# Reading a nanobody interface, residue by residue

Near the target's C-terminus, a tyrosine sits between two arginines, offering a binder an aromatic ring amid positive charge. The target is a DNA primase/polymerase bifunctional N-terminal domain-containing protein, possibly just one domain of it. Every structure and outcome here comes from computation, with nothing measured in an assay.

Target sequence: MLYHISRTRCEVCGTYLGAAQAHGGSSRRYCSPACKQRAYRDRRAIPSELKTLHRWARADGKRPIQPSGLPASTTDPSTWSDYRDVQSGTGDGMGIMLGDGLACYDLDHCLGTDRLLELLGRVKEPVIWSEISMSGDGLHIFVRSTAPSYKRGGVEYYSHGRFIRMTGRRYRI

Starting nanobody: QVQLQESGGGLVQPGGSLRLSCAASGSLSDDAVLGWYRQPPGKQREWVATILYDGSTSYADSVKGRFAISRDNAKNTVYLQMNDLKPEDTAVYYCNAVRGRSQSWGQGTQVTVSS

Co-folded model of the target and the binder:
């Protein structure tokens, strides 16, 4: 079995893509035009103030890589890419390098819990973008801040030296 | 202020299937995050599945491939199709809607998987 045919589920809805579908010219990422359109719409929702940064990388899970497959370093900007250059390439997704006023709260296992409102209440900075994490029950909340990173009381907050795998699954605050 | 009401729970044998429904009072917000959670006997409530306004879904590892979340916006209803049920799926199942700093829970529906 070839690697390019190992993609078995729609990136949007999780529907099985199986051998029932043939598609000329490229590997399938979506089960339908509707799911393809949703993926494009979600990526367009990402604010331009993030898209214009030279802080992007492809992702292999949560590990940053260049579109070529070479490693990307959270501390070496020469390994980072522009947003347009990470829309394809090696890996299974993309993400962004924190720093220079771009910070992120990483709130694990918060959706559907009694602590959700308390945790959201701790986010005082201007919010740039927020999204549901890969787990489906956590949040990445990007903020404008230069405050030092910390990990306390169930809150992880990073402001530099960190790659955040993004999902594009917008969570409106 | 959305009110949620689950239905469709019951007693089922291992390997069986159930479909849970969650009806919302009034229109669900276009940007609400909808989900199913469950509370097994003697344990804390745990996440099961999430569906967004755009149809994208996520599942807990323990239910992937067996459960499917869906929504019908015209009926203001969220569903959880549960297949290949196992005794460890026994729990009270809750529907949840989250938007911004607001969330709503249903009253819960009991699912019991027992021979």
């Amino acid at each position: 079995m070839l690697y390019h045919i190992s993609r078995t589920r729609c990136e949007v809805c999780g529907t099985y893509l199986g051998a029932a579908q043939a598609h000329g010219g490229s590997s399938r990422r979506y089960c339908s035009p509707a799911c393809k359109q949703r993926a494009y719409r979600d990526r367009r929702a990402i604010p331009s103030e993030l898209k214009t940064l030279h802080r992007w990388a492809r992702a292999d899970g949560k590990r940053p890589i260049q579109p070529s497959g070479l490693p990307a370093s959270t501390t070496d900007p020469s390994t980072w890419s522009d947003y347009r250059d990470v829309q394809s390439g090696t890996g299974d997704g993309m993400g962004i390098m924190l720093g220079d006023g771009l910070a992120c709260y990483d709130l694990d296992h918060c959706l559907g819990t009694d602590r959700l409102l308390e945790l959201l209440g701790r986010v005082k900075e201007p919010v740039i973008w927020s999204e549901i994490s890969m787990s489906g029950d956590g949040l990445h909340i990007f903020v404008r801040s230069t405050a030092p990173s910390y990990k306390r009381g169930g809150v992880e907050y990073y402001s530099h030296g960190r790659f955040i795998r993004m999902t594009g699954r917008r969570y409106r605050i | 202020q959305v009110q949620l009401q689950e239905s469709g729970g019951g007693l089922v044998q291992p390997g069986g299937s159930l479909r849970l429904s969650c009806a919302a009072s009034g229109s669900l917000s276009d940007d609400a995050v909808l989900g199913w959670y469950r509370q097994p006997p003697g344990k804390q409530r745990e996440w099961v599945a999430t569906i967004l306004y755009d149809g994208s879904t996520s599942y807990a590892d323990s239910v992937k491939g067996r459960f499917a979340i869906s929504r019908d916006n015209a009926k203001n209803t969220v569903y959880l199709q549960m297949n290949d049920l196992k005794p460890e799926d026994t729990a009270v199942y809750y529907c949840n809607a989250v938007r911004g700093r607001s969330q709503s829970w249903g009253q819960g529906t009991q699912v019991t998987v027992s021979s």

Numbering runs sequentially along each chain, without an antibody scheme. Initially, binder Val33, Leu52 and Val98 cover a patch formed by target Ile132, Arg169 and Tyr171, while binder Tyr37 and Trp105 meet the target's Gly112 loop. Each candidate is built from, and compared with, the best design so far: the incumbent.

## 1. G100F

Q: What happens when CDR3 gains a ring through G100F?

A: The candidate ranks lower and cannot be placed reliably. Binder Gly100 hydrogen-bonds through its backbone to target Tyr171 and Arg172. Such a close approach may leave little room for phenylalanine.

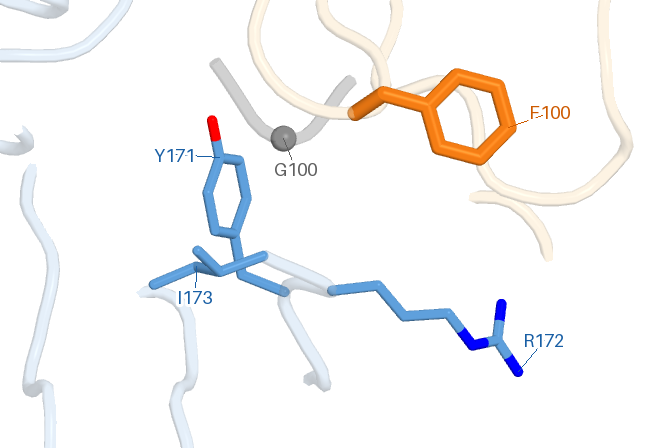
G100F beside target Tyr171, Arg172 and Ile173, with old side chains gray, new ones orange and target residues blue. Dashes in these pictures mark polar contacts in a single prediction; a bond that most other predictions lack is treated as absent in the text.

## 2. L52R + Y53F + G100V + Q103E

Q: How does L52R + Y53F + G100V + Q103E fare?

A: It underperforms in silico, with an uncertain pose. In CDR2, arginine replaces a leucine lying against target Ile132 and Arg169, inviting charge repulsion. CDR3 loses its glycine and alters binder Gln103, which bonds to target Thr113's backbone. No single change can be blamed.

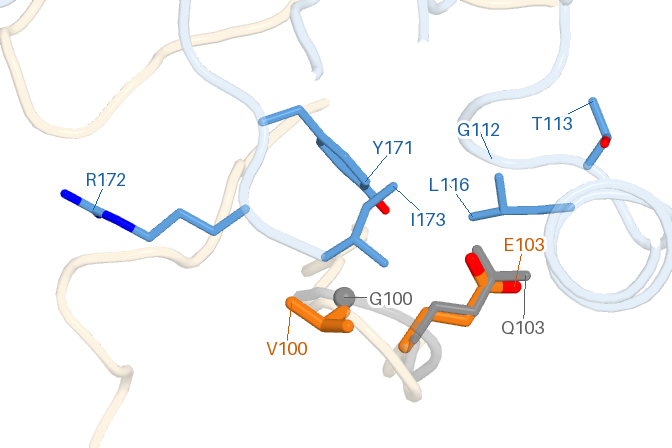
G100V and Q103E near target Thr113, Tyr171 and Arg172.

## 3. L52Y + Y53D + T57Y + Q103S

Q: What follows from L52Y + Y53D + T57Y + Q103S?

A: The modelled interface deteriorates, and no dependable pose emerges. Binder Tyr53 and Thr57 contribute little contact beforehand. Tyrosine at 52 may crowd target Ile132, and serine at 103 may fall short of target Thr113.

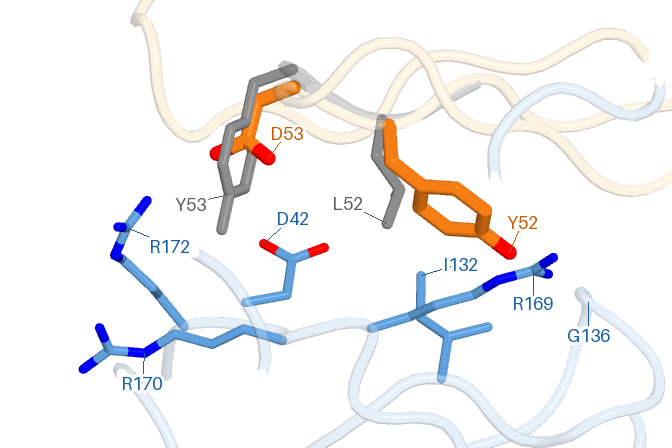
L52Y and Y53D near target Ile132, Arg169 and Arg170.

## 4. D31F + N96Y + V98A

Q: Where does D31F + N96Y + V98A rank?

A: Far higher, so it becomes the incumbent. In CDR3, Asn96 only grazes target Gly112, whereas Tyr96 lies against it and hydrogen-bonds to its backbone. Glycine leaves its backbone exposed, which plausibly suits a flat ring. Binder Ala98 makes less contact with target Tyr171 than valine does, and CDR1's Phe31 gives up aspartate's salt bridge to target Arg172.

The pose shifts, bringing binder Ala32 onto target Tyr171 and binder Tyr53 onto target Asp42. The gain belongs to the three changes together.

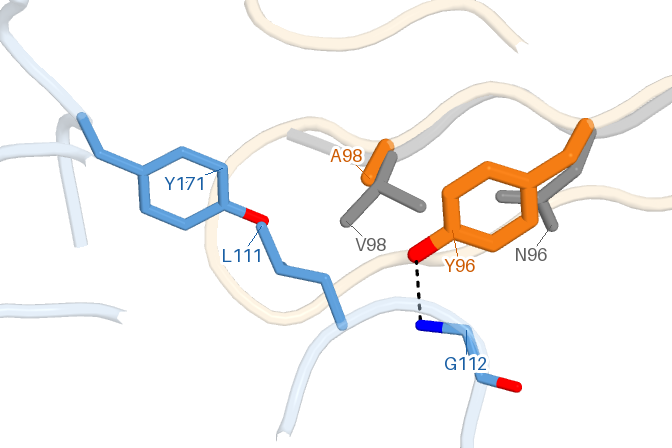
V98A and N96Y beside target Leu111, Gly112 and Tyr171.

## 5. F31N + S58R + A98P + G100V

Q: What does F31N + S58R + A98P + G100V do?

A: It is predicted to destabilize the complex greatly, leaving the pose unresolved. Binder positions 31, 58 and 98 make only glancing contacts beforehand. Proline and valine both restrict backbone geometry, so they may disturb CDR3 where Gly100 meets target Tyr171 and Arg172.

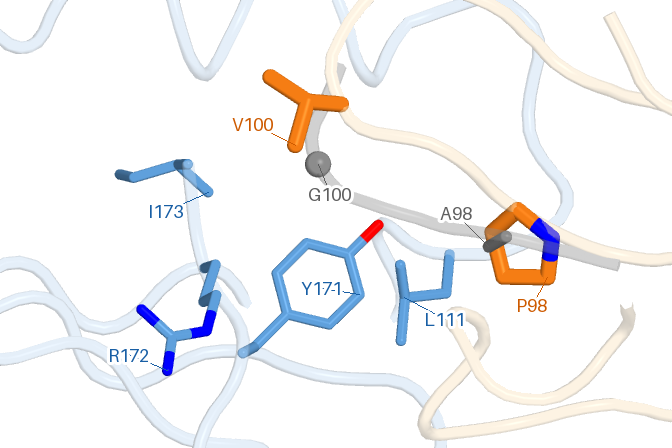
G100V and A98P near target Leu111, Tyr171 and Arg172.

## 6. Y53E + D54Y + Y96I + S102T

Q: How does the interface respond to Y53E + D54Y + Y96I + S102T?

A: It deteriorates sharply in the model, with no trustworthy placement. Binder Tyr53 packs against target Asp42 and Arg169, and glutamate could repel that aspartate. The candidate also removes binder Asp54's salt bridge to target Arg169 and the ring on target Gly112. Any of these could matter.

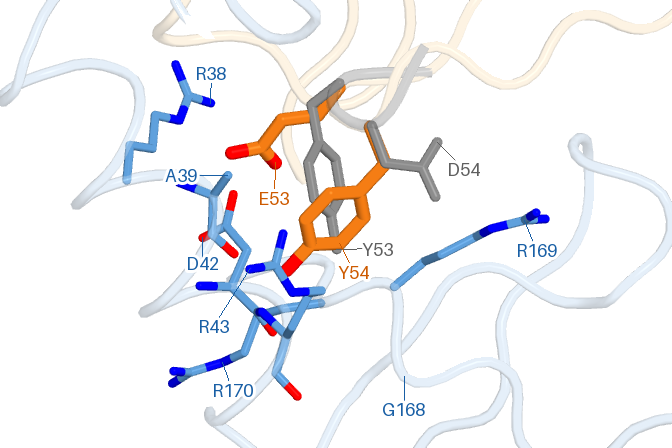
Y53E and D54Y near target Asp42, Arg169 and Arg170.

## 7. T50L + L52I

Q: What comes of T50L + L52I in CDR2?

A: The pair outperforms the incumbent in silico and replaces it. Binder Thr50 merely brushes target Gly136, while leucine packs against both Gly136 and Asp137, probably filling space beside that loop. Binder Ile52 keeps leucine's partners, target Ile132 and Arg169. Binder Ser58 gains a hydrogen bond to target Ser135's backbone, although binder Asp54 loses its salt bridge.

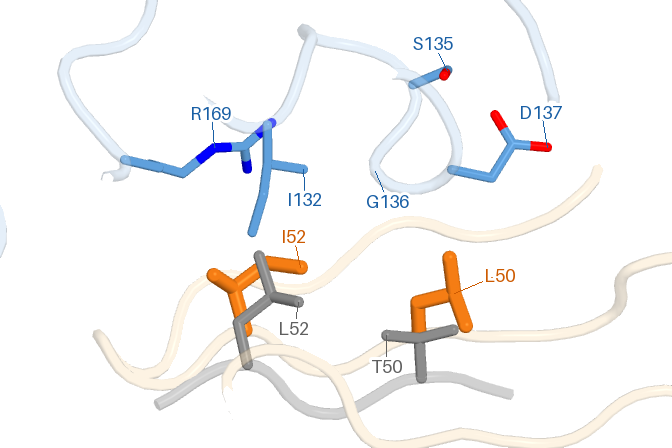
L52I and T50L beside target Ile132, Gly136, Asp137 and Arg169.

## 8. S56D + R99I

Q: And S56D + R99I?

A: This candidate ranks lower. CDR2's Ser56 hydrogen-bonds to target Arg169, but aspartate hardly reaches that residue despite its opposite charge. Binder position 99 stays peripheral, while binder Leu50 and Ile52 lose some packing. Complementary charge apparently needs suitable geometry too.

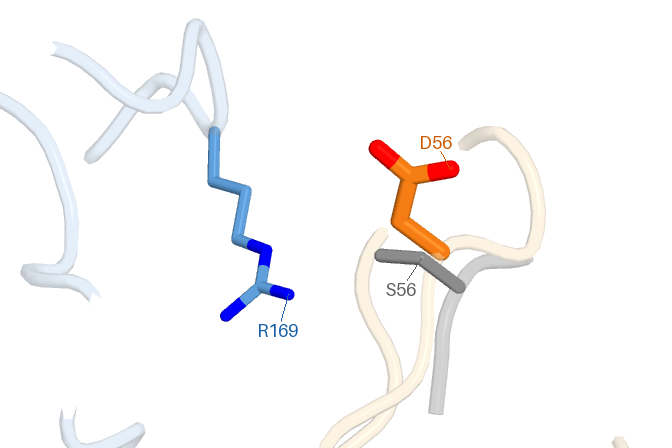
S56D beside target Arg169.

## 9. S58D + Y96Q + R101F

Q: What is the effect of S58D + Y96Q + R101F?

A: The candidate underperforms badly in silico, and its position is uncertain. All three changes replace binder residues with established contacts: Ser58 with target Ser135, Tyr96 with target Leu111 and Gly112, and Arg101 with target Leu117 and Leu120. Arginine's flexible hydrocarbon stem may follow that helix better than a rigid ring.

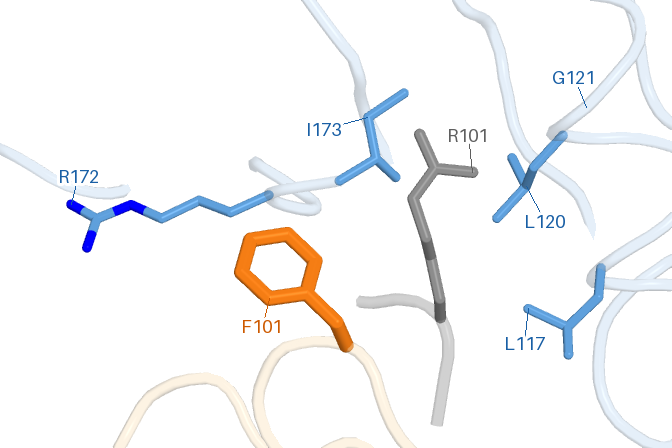
R101F near target Leu117 and Leu120.

## 10. Y96N + Q103N

Q: How do two asparagines, Y96N + Q103N, compare?

A: They rank far lower, without a credible pose. Binder Gln103 bonds to the backbone of target Gly112 and Thr113 and touches target Leu116. Shortening it while removing the ring at 96 probably weakens two holds on the same loop.

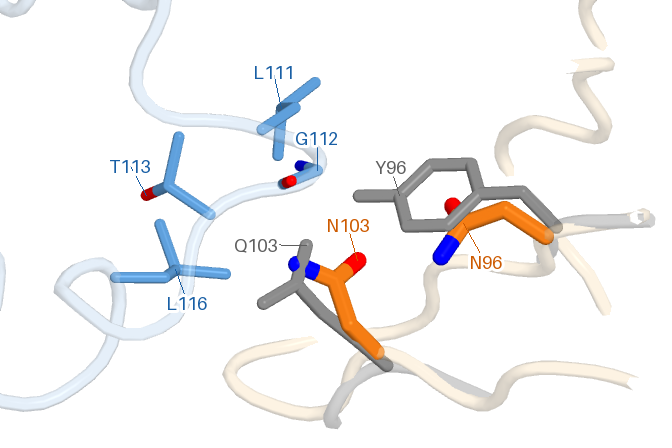
Q103N and Y96N near target Leu111, Gly112, Thr113 and Leu116.

## 11. Y96F + G100D + R101K

Q: What does Y96F + G100D + R101K bring to CDR3?

A: It is predicted to destabilize the complex, though the pose survives. Binder Phe96 keeps the packing but, lacking a hydroxyl, loses the hydrogen bond to target Gly112. Binder Lys101 still meets both target leucines, and binder Asp100 keeps the backbone bond to target Tyr171, so a side chain can fit there. The missing hydroxyl is a plausible cause, but is not tested alone.

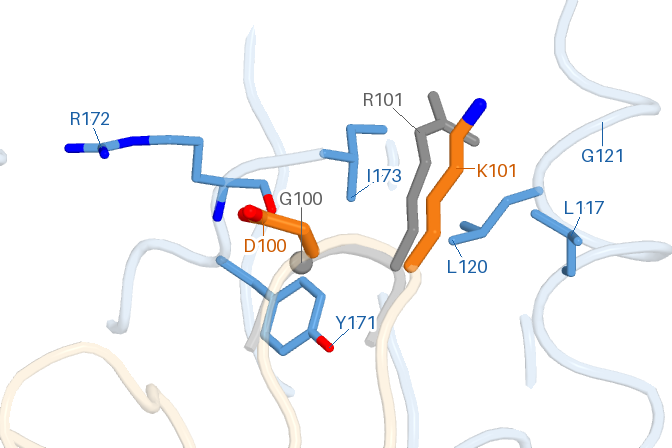
R101K and G100D beside target Leu117, Leu120 and Tyr171.

## 12. L50H + G100M

Q: What happens with L50H + G100M?

A: The modelled interface deteriorates severely, and the binder has no clear placement. Histidine puts a polar ring where binder Leu50 fits against target Gly136 and Asp137. Methionine adds hydrophobic bulk at the backbone contact with target Tyr171. Either may fit poorly.

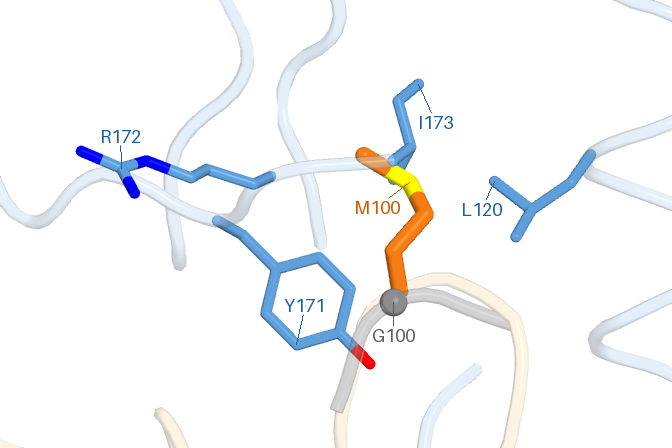
G100M near target Tyr171, Arg172 and Ile173.

## 13. I52D + T57A + R99I + S102T

Q: Where does I52D + T57A + R99I + S102T stand?

A: It ranks higher and is carried forward. Binder Asp52 trades isoleucine's packing on target Ile132 and Arg169 for a salt bridge to Arg169. The other three changed residues make little or no contact.

The pose shifts, and binder Asp30 forms salt bridges with target Arg43 and Arg44, while binder Tyr53 leaves target Arg169 and Arg170. Better charge pairing is a reasonable explanation, though no change is isolated.

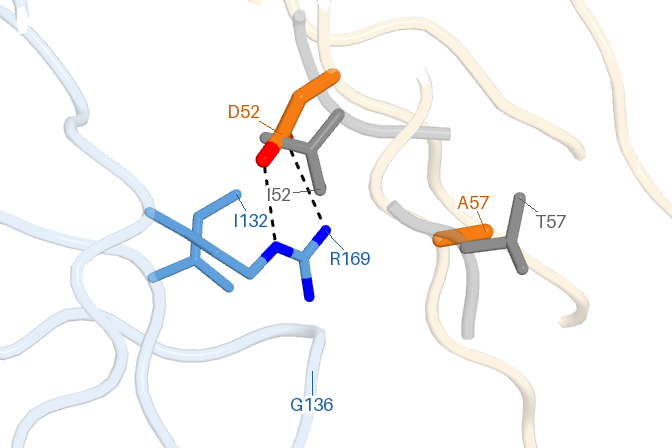
I52D and T57A near target Ile132, Gly136 and Arg169.

## 14. L50F + G100L

Q: How does L50F + G100L perform?

A: It falls far below the incumbent in silico, with no settled pose. Binder Leu50 now lies against target Leu111 and Asp137, where phenylalanine may be too large. Leucine at binder position 100 again puts a hydrophobic group beside target Tyr171.

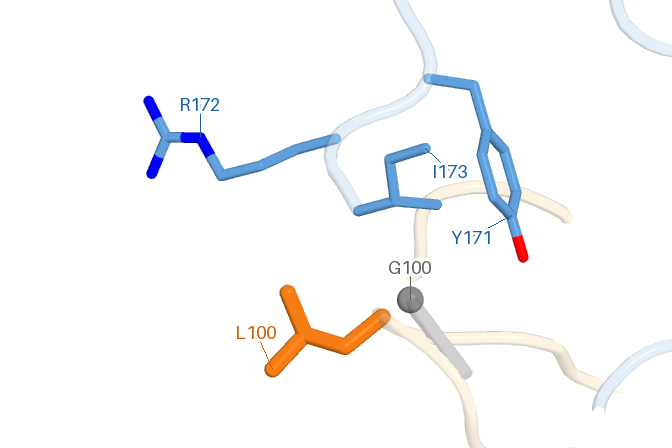
G100L near target Tyr171, Arg172 and Ile173.

## 15. F31W

Q: What does F31W do in CDR1?

A: It is predicted to stabilize the complex and becomes the incumbent. Binder Phe31 by now sits among target Arg43, Arg44, Arg170 and Arg172, and tryptophan keeps all four partners. This change stands alone, so the gain is its own. The larger, electron-rich ring plausibly offers broader packing and stronger cation–π interactions.

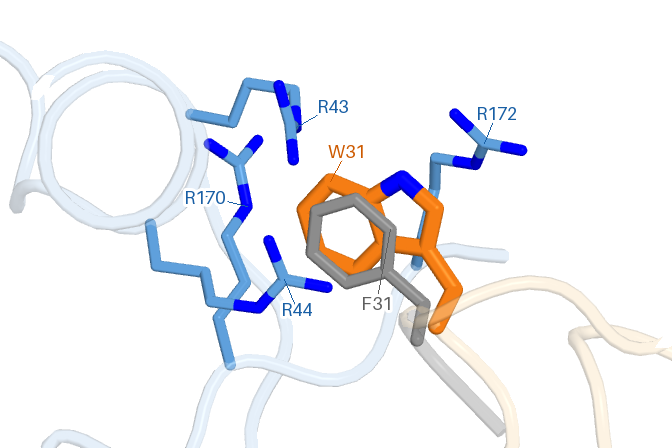
F31W among target Arg43, Arg44, Arg170 and Arg172.

## What this target wants

Candidate 15 is the best overall. It ranks far above the start, with a confidently predicted interface, and carries D31W + T50L + L52D + T57A + N96Y + V98A + R99I + S102T.

Final nanobody: QVQLQESGGGLVQPGGSLRLSCAASGSLSDWAVLGWYRQPPGKQREWVALIDYDGSASYADSVKGRFAISRDNAKNTVYLQMNDLKPEDTAVYYCYAAIGRTQSWGQGTQVTVSS

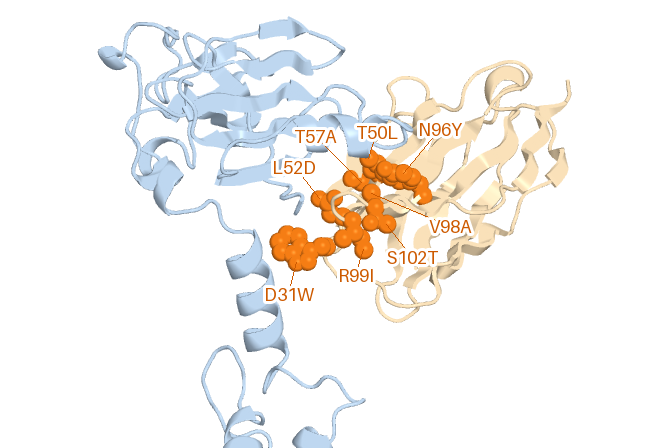
The final complex, with the target pale blue, the binder pale orange and side chains differing from the start as orange spheres.

Against the target's arginines, the predictions favor a large aromatic at binder position 31, flanked by well-placed acids: binder Asp30 for target Arg43 and Arg44, and binder Asp52 for target Arg169. Only tryptophan's advantage over phenylalanine is shown in isolation.

At the target's Gly112 loop, they favor backbone hydrogen bonds from binder Tyr37, Tyr96 and Gln103. Elsewhere, binder Leu50 supplies moderate hydrophobic bulk beside target Asp137, and binder Arg101 lays a long side chain along target Leu117 and Leu120. Binder Val33 and Ala98 cover target Tyr171, while binder Gly100 bonds to it through the backbone.

The predictions disfavor replacing binder Gly100, especially with a hydrophobic residue. On evidence from combined changes, they also argue against rings at binder position 50, giving up tyrosine at 96, shortening Gln103, and adding an acid at 56 merely because an arginine is nearby.